# An antibody Fv against a Bacteroidota ABM domain protein

The starting design is an antibody Fv for which no reliable position emerges on its target, an ABM domain-containing protein from Bacteroidota. All structures and effects here are computed, so real binding may differ.

Target sequence: MEKKVDTRGTVMAMATYKAKPGNEAALMQLVEKHLPALRELGLATDKTNYVAQAKDGTIIEVFEWTSTSAISAAHQHPAISAIWEKMILIGEFPPISTLAETQRPFPGFAMIG

Starting design: VH: QVQLVESGGGVVQPGRSLRLSCAASGFSFRLMKMHWVRQAPGKGLEWVALISPTGSEKYYSDSVKGRFTISRDNSKNTLYLQLKSLRPDDTAVYYCVGLPLMVPEFIGYHWGQGTLVTVSS VL: DIQMTQSPSSLSASIGDRVTITCRASRHIGDLLNWYQHKPGRAPKLLIYEASSLQAGVPSRFSGSGSGTDFTFTISSLQPEDFATYYCQQDYESLMAFGGGTKVDIK

Folding the sequences together gives this model.
């Protein structure tokens, strides 16, 4: 299988957010702000995104970066880094492979909203 | 641009202590998982320690566990390594290494230039 | 802890030669293996990530292959600037375990 990095293409992101106990609502509010902030800056595409939740409460956000350069720009942008810094205080970002659903060949997650 | 600059290396006698610092700039330090990696003269790269972005989780290689302490001060954008009970085989160039959260791994680790620690009598 | 066994520890080669280096992980790590080039007085430079993906700006003469526990790094035609020490590094666990390195010297 050939791996190919498309330097002109977009990048699908699968982000995971797990709240520390008592912070579930606060983390959800930050997730709801995340993609709109990226889109306002031209860093994420306008294509449909998905926000879902695993049985253990972990939030899964699937969206599309406009480029690999957009990822680096987001990391350095004060508005985006402020959202991420708040997320780190109240939550964690576990590897998606730690979710029980991913141990089956066709994992499914409940949509939020 | 992400920049990591180590300092605090020097010549010390066995059994003494030394504190290394790594100053970070050009990004939000609070979003980085941080490591120390060292290379002894004529040897390969050896991972030494890891600290999570908030500082809540710390991990050490068996070669330094109990003697070295990794820490960070996110208000000063600085990573630290406290080296205690130094031995001649701790002589190495020590590198500060960072991996930003929220980015794909193919962007890679950011490395400092290294600082030399020499433990000799 | 995942141990990385790299071979050979050193080799001598001429400009234009094909160089092959191997790395074995003590456990299955999927394709989460990186290859670095390290020259004295400089920080290590990432060449290959995820076993086979070429880092941006790295010449196409560098390549990697493998998955699971056995990995191979190849320089297809050695150039003068390629004399360096090369390391594999597992990226499966939180710690950055490195292979012992392979020093590539001029013959």
């Amino acid at each position: 299988m050939e791996k190919k990095v498309d330097t002109r293409g977009t990048v699908m992101a699968m982000a995971t957010y797990k709240a520390k106990p008592g912070n579930e609502a606060a983390l959800m509010q930050l997730v709801e702000k995340h993609l709109p902030a990226l889109r306002e800056l031209g860093l994420a595409t306008d294509k449909t995104n998905y926000v879902a939740q695993a049985k253990d409460g972990t939030i899964i956000e699937v969206f599309e970066w406009t480029s690999t350069s957009a990822i680096s720009a987001a990391h350095q942008h004060p508005a985006i880094s402020a959202i991420w810094e708040k997320m780190i205080l109240i939550g964690e970002f576990p590897p998606i492979s730690t979710l029980a659903e991913t141990q089956r060949p066709f994992p499914g997650f409940a949509m939020i909203g | 641009q992400v920049q990591l600059v180590e300092s605090g290396g020097g010549v010390v006698q066995p059994g003494r202590s030394l504190r290394l610092s790594c100053a970070a700039s050009g990004f939000s330090f609070r979003l980085m998982k941080m490591h120390w990696v060292r290379q002894a003269p004529g040897k390969g790269l050896e991972w030494v320690a890891l600290i999570s972005p908030t500082g809540s989780e710390k991990y050490y290689s068996d070669s330094v566990k109990g003697r070295f302490t990794i820490s960070r001060d996110n208000s000063k954008n600085t990573l630290y390594l406290q080296l205690k009970s130094l031995r001649p085989d701790d002589t190495a160039v020590y590198y500060c290494v960072g991996l930003p959260l929220m980015v794909p791994e193919f962007i890679g680790y950011h490395w400092g230039q290294g600082t030399l620690v020499t433990v000799s009598s | 802890d995942i141990q990385m066994t790299q071979s050979p520890s050193s080799l001598s080669a001429s400009i234009g030669d094909r160089v092959t280096i191997t790395c074995r992980a003590s456990r299955h790590i999927g394709d989460l293996l990186n290859w670095y080039q390290h020259k004295p007085g400089r920080a290590p430079k990432l060449l290959i990530y995820e076993a086979s993906s070429l880092q941006a700006g790295v010449p196409s003469r560098f390549s990697g292959s493998g998955s699971g526990t056995d990995f191979t790094f190849t320089i297809s035609s050695l150039q003068p600037e390629d004399f360096a020490t090369y390391y594999c590094q597992q990226d499966y666990e939180s710690l950055m375990a490195f292979g012992g390195g392979t020093k590539v010297d001029i013959k």

Residues are numbered sequentially along each chain, and "heavy" and "light" mark the antibody's. Each trial mutates the current lead, initially the starting design, and is compared with it.

## The CDR-H3 loop

Problem 1. What do heavy Met102Phe and Ile107Trp, both in CDR-H3, do?

Solution. The pair is expected to help and is carried forward. The antibody now has a defined position, with heavy Phe102 against target Trp84, Ile88 and Phe93, and heavy Trp107 against target Ile71 and Ser72. Broad rings plausibly suit these mostly nonpolar surfaces, though neither mutation is tested alone.

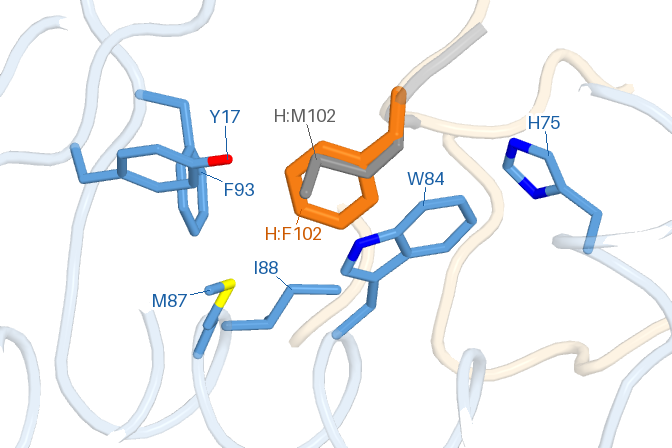
Heavy Met102Phe near target Trp84, Ile88 and Phe93, with the old side chain gray, the new one orange and the target blue. In every panel, a dashed line is a polar contact in that particular model; a bond that most other predictions lack is treated as absent in the text.

Problem 2. How does the design fare with heavy Leu101Met and Phe102Gln, plus light framework Tyr49Leu?

Solution. It ranks far lower, and the current lead stays. No dependable placement remains. Heavy Leu101 had made a backbone hydrogen bond to target His75, while light Tyr49 only grazed target Thr7. The likeliest cause is replacing the heavy Phe102 ring with a polar amide beside hydrophobic residues.

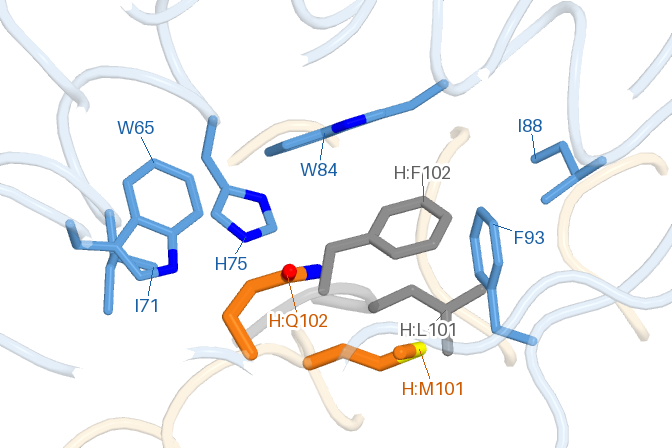
Heavy Phe102Gln and Leu101Met near target His75, Trp84, Ile88 and Phe93.

## CDR-H1 and its neighboring loops

Problem 3. What follows from heavy Ser28Phe in CDR-H1 and Leu101Phe in CDR-H3?

Solution. They are computed to be favorable, and both are kept. Heavy residue 28 trades a hydrogen bond to target Glu85 for packing on His75, Gln76 and Ser81. Heavy Phe101 retains the backbone bond to target His75 and covers Trp84, Ile88 and Phe93. As the antibody shifts, heavy Phe102 leaves target Ile88 and Phe93 for Ala15, Tyr17 and His34. The adjacent rings appear to fill more surface together.

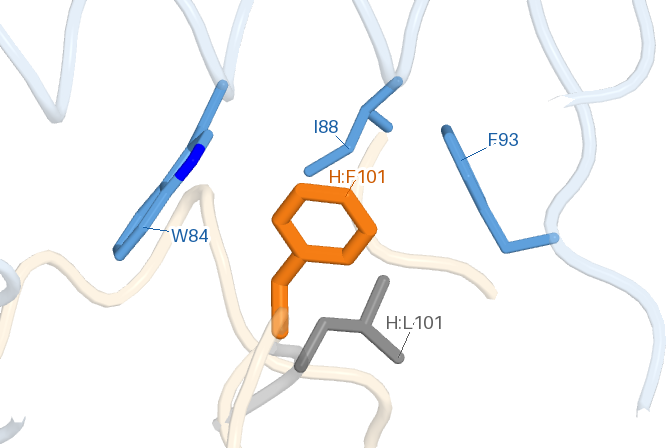
Heavy Leu101Phe with target Trp84, Ile88 and Phe93.

Problem 4. What about heavy Phe28Glu, Thr54Val in CDR-H2, and Trp107Gly?

Solution. This set is predicted to be very harmful and is dropped. The binding position becomes uncertain. Heavy Thr54 only brushed target Ile88 and Leu89, so losing two rings probably matters more: heavy Phe28 lay on target His75, Gln76 and Ser81, and heavy Trp107 on target Ile71 and Ser72.

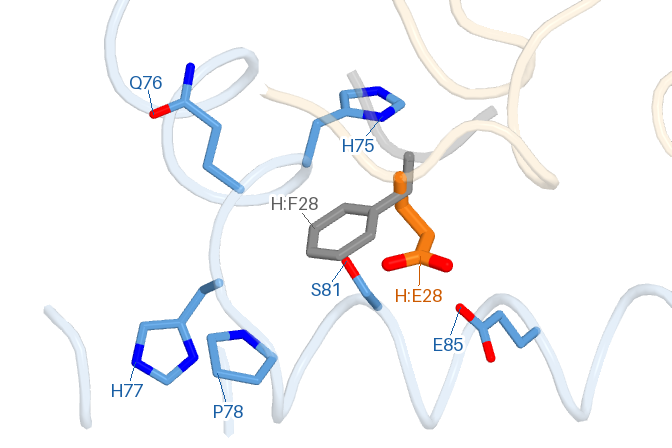
Heavy Phe28Glu near target His75, Gln76, Ser81 and Glu85.

Problem 5. How do heavy Phe27Trp and Arg30Ser in CDR-H1, with Glu57Lys in CDR-H2, compare?

Solution. The variant ranks higher and becomes the current lead. Heavy Trp27 spans target Ser72, His75 and Gln76, where phenylalanine reached only His75, while heavy Phe28 and Val103 stop packing on that histidine. Heavy residue 30 gives up packing and a salt bridge with target Glu85 for a hydrogen bond. Heavy Lys57 just grazes target Glu92. The larger ring may outweigh the lost charge pair.

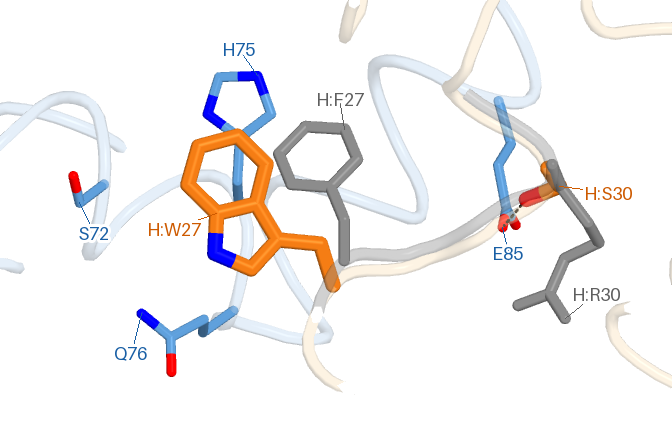
Heavy Phe27Trp and Arg30Ser with target Ser72, His75, Gln76 and Glu85.

Problem 6. What happens with heavy Phe28Asn and Pro104Asp, plus light Ser53Gly in CDR-L2?

Solution. They are expected to hurt and are not kept. Heavy Asn28 hydrogen-bonds to target Ser81 and Glu85, replacing packing on Gln76, Pro78 and Ser81. Heavy residue 104 loses target Ile71, and light residue 53 stays out of contact. The antibody shifts, and heavy Phe101 loses target Trp84 and its bond to His75, which heavy Phe102 takes over. The new hydrogen bonds apparently cannot repay the lost packing.

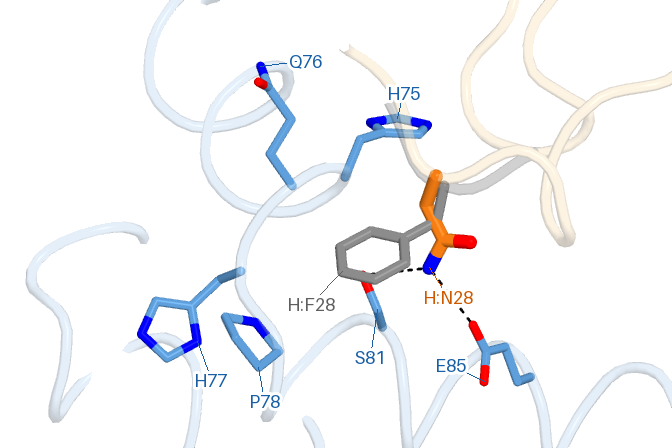
Heavy Phe28Asn near target Gln76, Pro78, Ser81 and Glu85.

Problem 7. Where do heavy Phe28Glu, Pro53Phe in CDR-H2, and Val103Ser leave the design?

Solution. It ranks much lower, so the current lead stands. Heavy Glu28 replaces a packed ring with negative charge near target Glu85, probably causing repulsion. Either side chain at heavy 53 rests on target Ile88, and heavy residue 103 loses only glancing contacts. The antibody moves, taking heavy Trp27 off target Ser72 and Gln76.

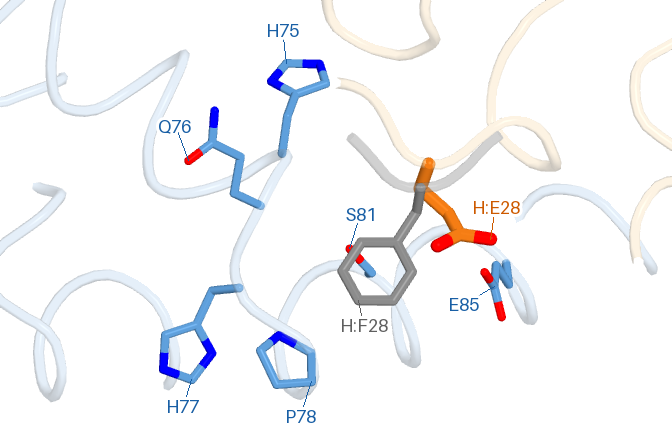
Heavy Phe28Glu beside target Gln76, Pro78, Ser81 and Glu85.

## The interface edge and the light chain

Problem 8. What is the effect of heavy Met32Leu and Phe106Trp, with light Glu93Asp in CDR-L3?

Solution. The combination is predicted to be helpful and is carried forward. In CDR-H3, heavy Trp106 keeps the contact with target Thr68 and also reaches Val11, while heavy Phe28 gains target His77. The other two positions make no lasting target contact before or after. The larger ring is a plausible but unproven contributor.

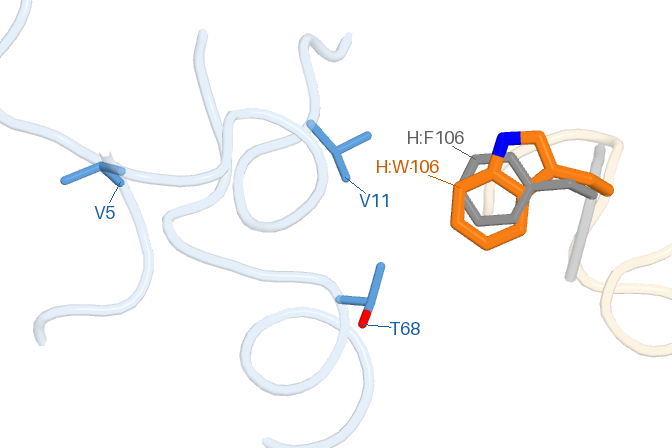
Heavy Phe106Trp with target Val11 and Thr68.

Problem 9. What comes of heavy Glu105Asp in CDR-H3, with light Ser52Thr and Ala56Arg in CDR-L2?

Solution. They are predicted to be harmless but no real gain, and the current lead stays. Light Arg56 packs against and hydrogen-bonds to target Thr68, which alanine did not reach. The two conservative swaps remain out of contact. An added hydrogen bond need not improve a design, perhaps because water serves an exposed partner equally well.

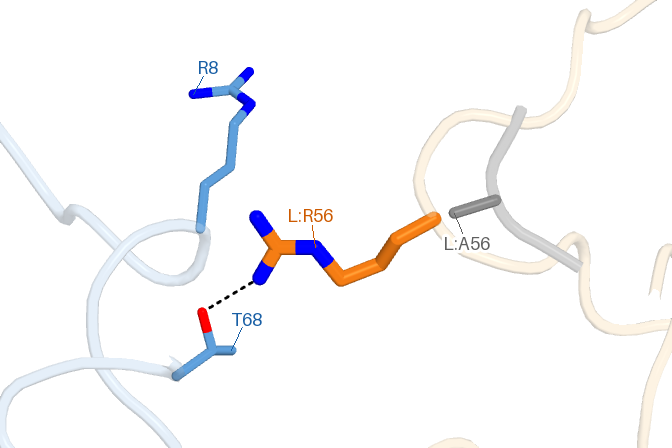
Light Ala56Arg near target Arg8 and Thr68.

Problem 10. And light Ala56Arg with light Asp31Asn in CDR-L1 and heavy Phe29Leu in CDR-H1?

Solution. This set is computed to be favorable, and all three are kept. None of these positions holds a steady target contact before or after, even light Arg56, and heavy Trp106 loses target Val11. The contacts do not explain the gain.

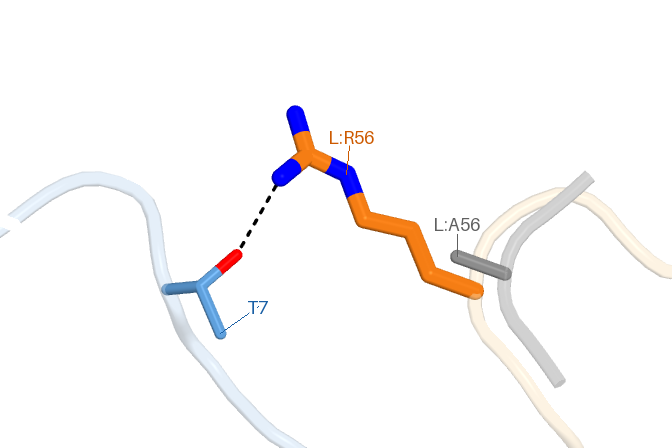
Light Ala56Arg with target Thr7.

## The heavy chain's central contacts

Problem 11. How does heavy Phe101Asp fare alongside light Leu54Lys in CDR-L2?

Solution. The pair is expected to hurt badly and is discarded. Heavy residue 101 loses its backbone bond to target His75 and its packing on Trp84, Ile88 and Phe93. Heavy Phe102 moves onto the last two, abandoning target Ala15, Tyr17 and His34. Light residue 54 is out of contact either way, so the likely cause is a carboxylate, costly to bury, facing a hydrophobic patch.

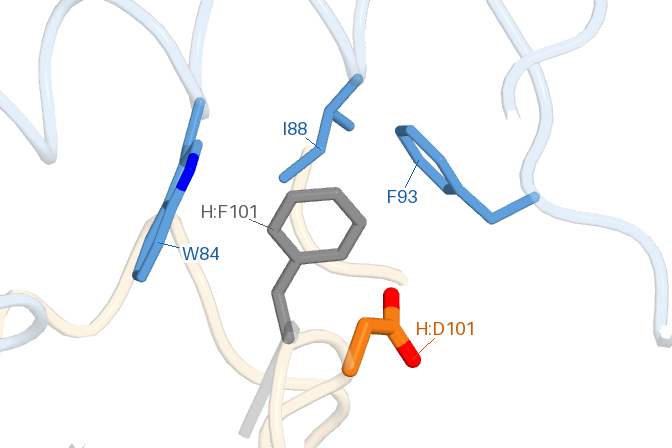
Heavy Phe101Asp near target Trp84, Ile88 and Phe93.

Problem 12. What do heavy Trp27Leu, Ser30Asn and Val103Ser do?

Solution. They are computed to be strongly unfavorable and are dropped. Heavy Leu27 holds none of tryptophan's contacts with target Ser72, His75 and Gln76. Heavy Asn30 preserves the hydrogen bond and packing with target Glu85, and heavy residue 103 remains marginal. Elsewhere, heavy Phe28 loses target His77, and heavy Phe102 loses target Phe63 and Trp65. Removing the large ring is the likeliest explanation.

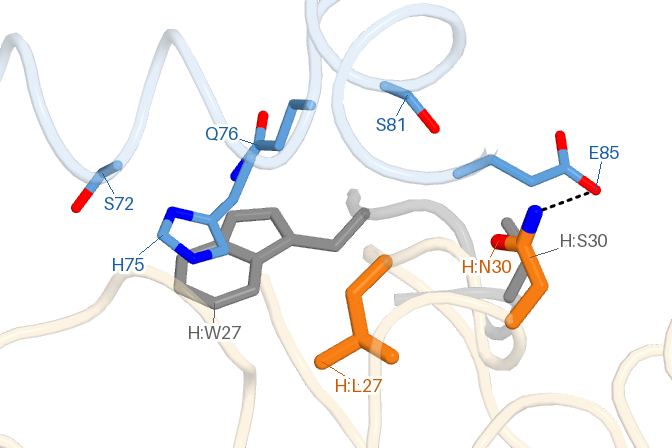
Heavy Ser30Asn and Trp27Leu with target Ser72, His75, Gln76 and Glu85.

Problem 13. What about heavy Phe101Leu, with light Ser53Asn and Tyr92Lys?

Solution. The design ranks lower, leaving the current lead in place. Heavy Leu101 retains only target Ile88, losing Trp84, Phe93 and the bond to His75. Heavy Phe102 again leaves target Ala15 and Tyr17 for Ile88 and Phe93. Neither light position engages the target. Leucine is hydrophobic but seems too small to replace the ring.

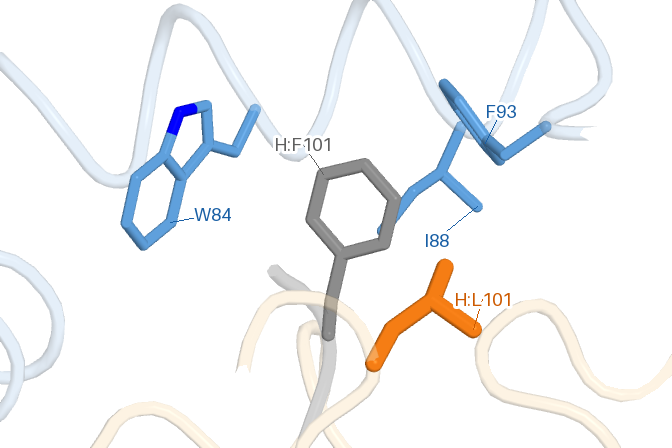
Heavy Phe101Leu with target Trp84, Ile88 and Phe93.

Problem 14. What results from heavy Phe102Asn, with light Ser52Tyr and Arg56Gly?

Solution. These are predicted to be harmful and are not kept. Heavy Phe102 packed among target Ala15, Tyr17, His34, Phe63, Trp65 and Trp84, whereas asparagine reaches only Trp84. Both light positions stay out of contact. A short polar side chain presumably leaves this largely aromatic pocket underfilled.

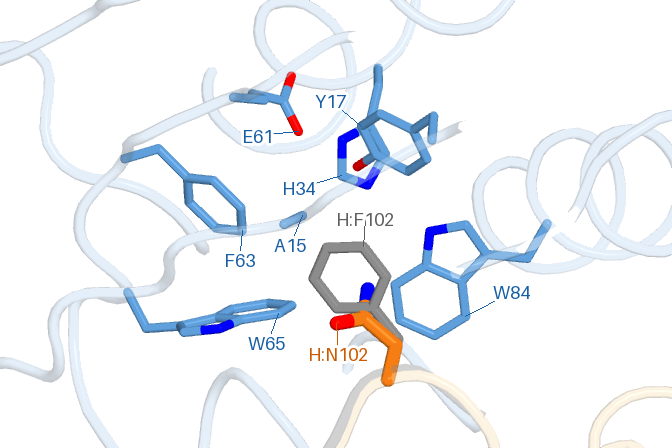
Heavy Phe102Asn among target Ala15, Tyr17, His34, Phe63, Trp65 and Trp84.

Problem 15. How do heavy Gly26Asp and Phe102Ala, with light Ser53Pro, compare?

Solution. They are expected to hurt, and the current lead remains. Heavy Ala102 likewise keeps only target Trp84. Heavy residue 26, in CDR-H1, skims target His75 and Gln76 either way, and light residue 53 has no steady contact. Nonpolar alanine and polar asparagine lose the same contacts, suggesting that the pocket needs bulk.

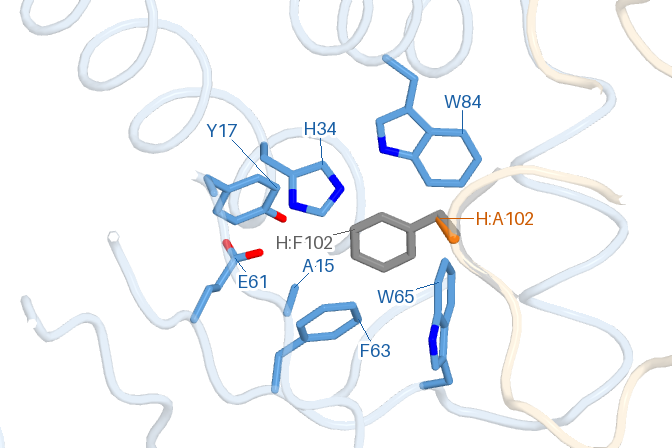
Heavy Phe102Ala among target Ala15, Tyr17, His34, Phe63, Trp65 and Trp84.

## The whole interface

The best design comes from trial 10 and carries the mutations of trials 1, 3, 5, 8 and 10. It ranks far above the start, with a confidently predicted interface.

Final design: VH: QVQLVESGGGVVQPGRSLRLSCAASGWFLSLLKMHWVRQAPGKGLEWVALISPTGSKKYYSDSVKGRFTISRDNSKNTLYLQLKSLRPDDTAVYYCVGLPFFVPEWWGYHWGQGTLVTVSS VL: DIQMTQSPSSLSASIGDRVTITCRASRHIGNLLNWYQHKPGRAPKLLIYEASSLQRGVPSRFSGSGSGTDFTFTISSLQPEDFATYYCQQDYDSLMAFGGGTKVDIK

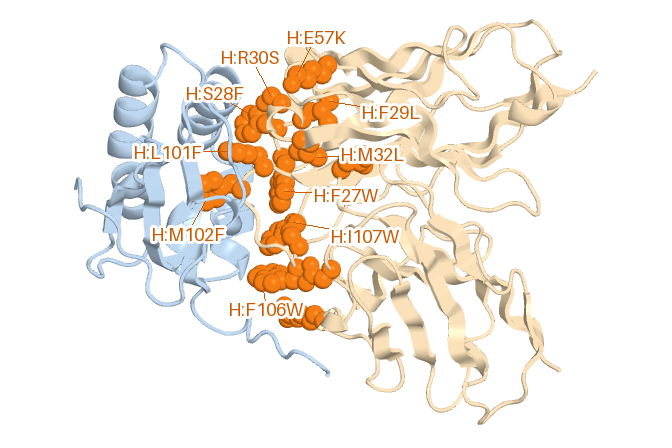
The final complex, with the target pale blue, the binder pale orange and side chains that differ from the start as orange spheres.

The predictions favor an aromatic heavy chain surface, although every trial combines mutations, so individual roles are inferred. At the center, they favor phenylalanine at heavy 101, covering target Trp84, Ile88 and Phe93 with a backbone bond to His75. A second phenylalanine at heavy 102 fills the pocket around target Tyr17, Phe63 and Trp65.

In CDR-H1, they favor heavy Trp27 and Phe28 along the target stretch from Ser72 to Ser81, with heavy Ser30 hydrogen-bonding to target Glu85. Supporting packing comes from heavy Leu31 on target Ser81, Trp84 and Glu85, heavy Pro53 on target Ile88, heavy Pro104 and Trp107 on target Ile71, and heavy Trp106 on target Thr68.

The predictions disfavor smaller or polar replacements for the rings at heavy 27, 28, 101 and 102, especially negative charge at heavy 101, facing the hydrophobic patch, or at heavy 28, near target Glu85.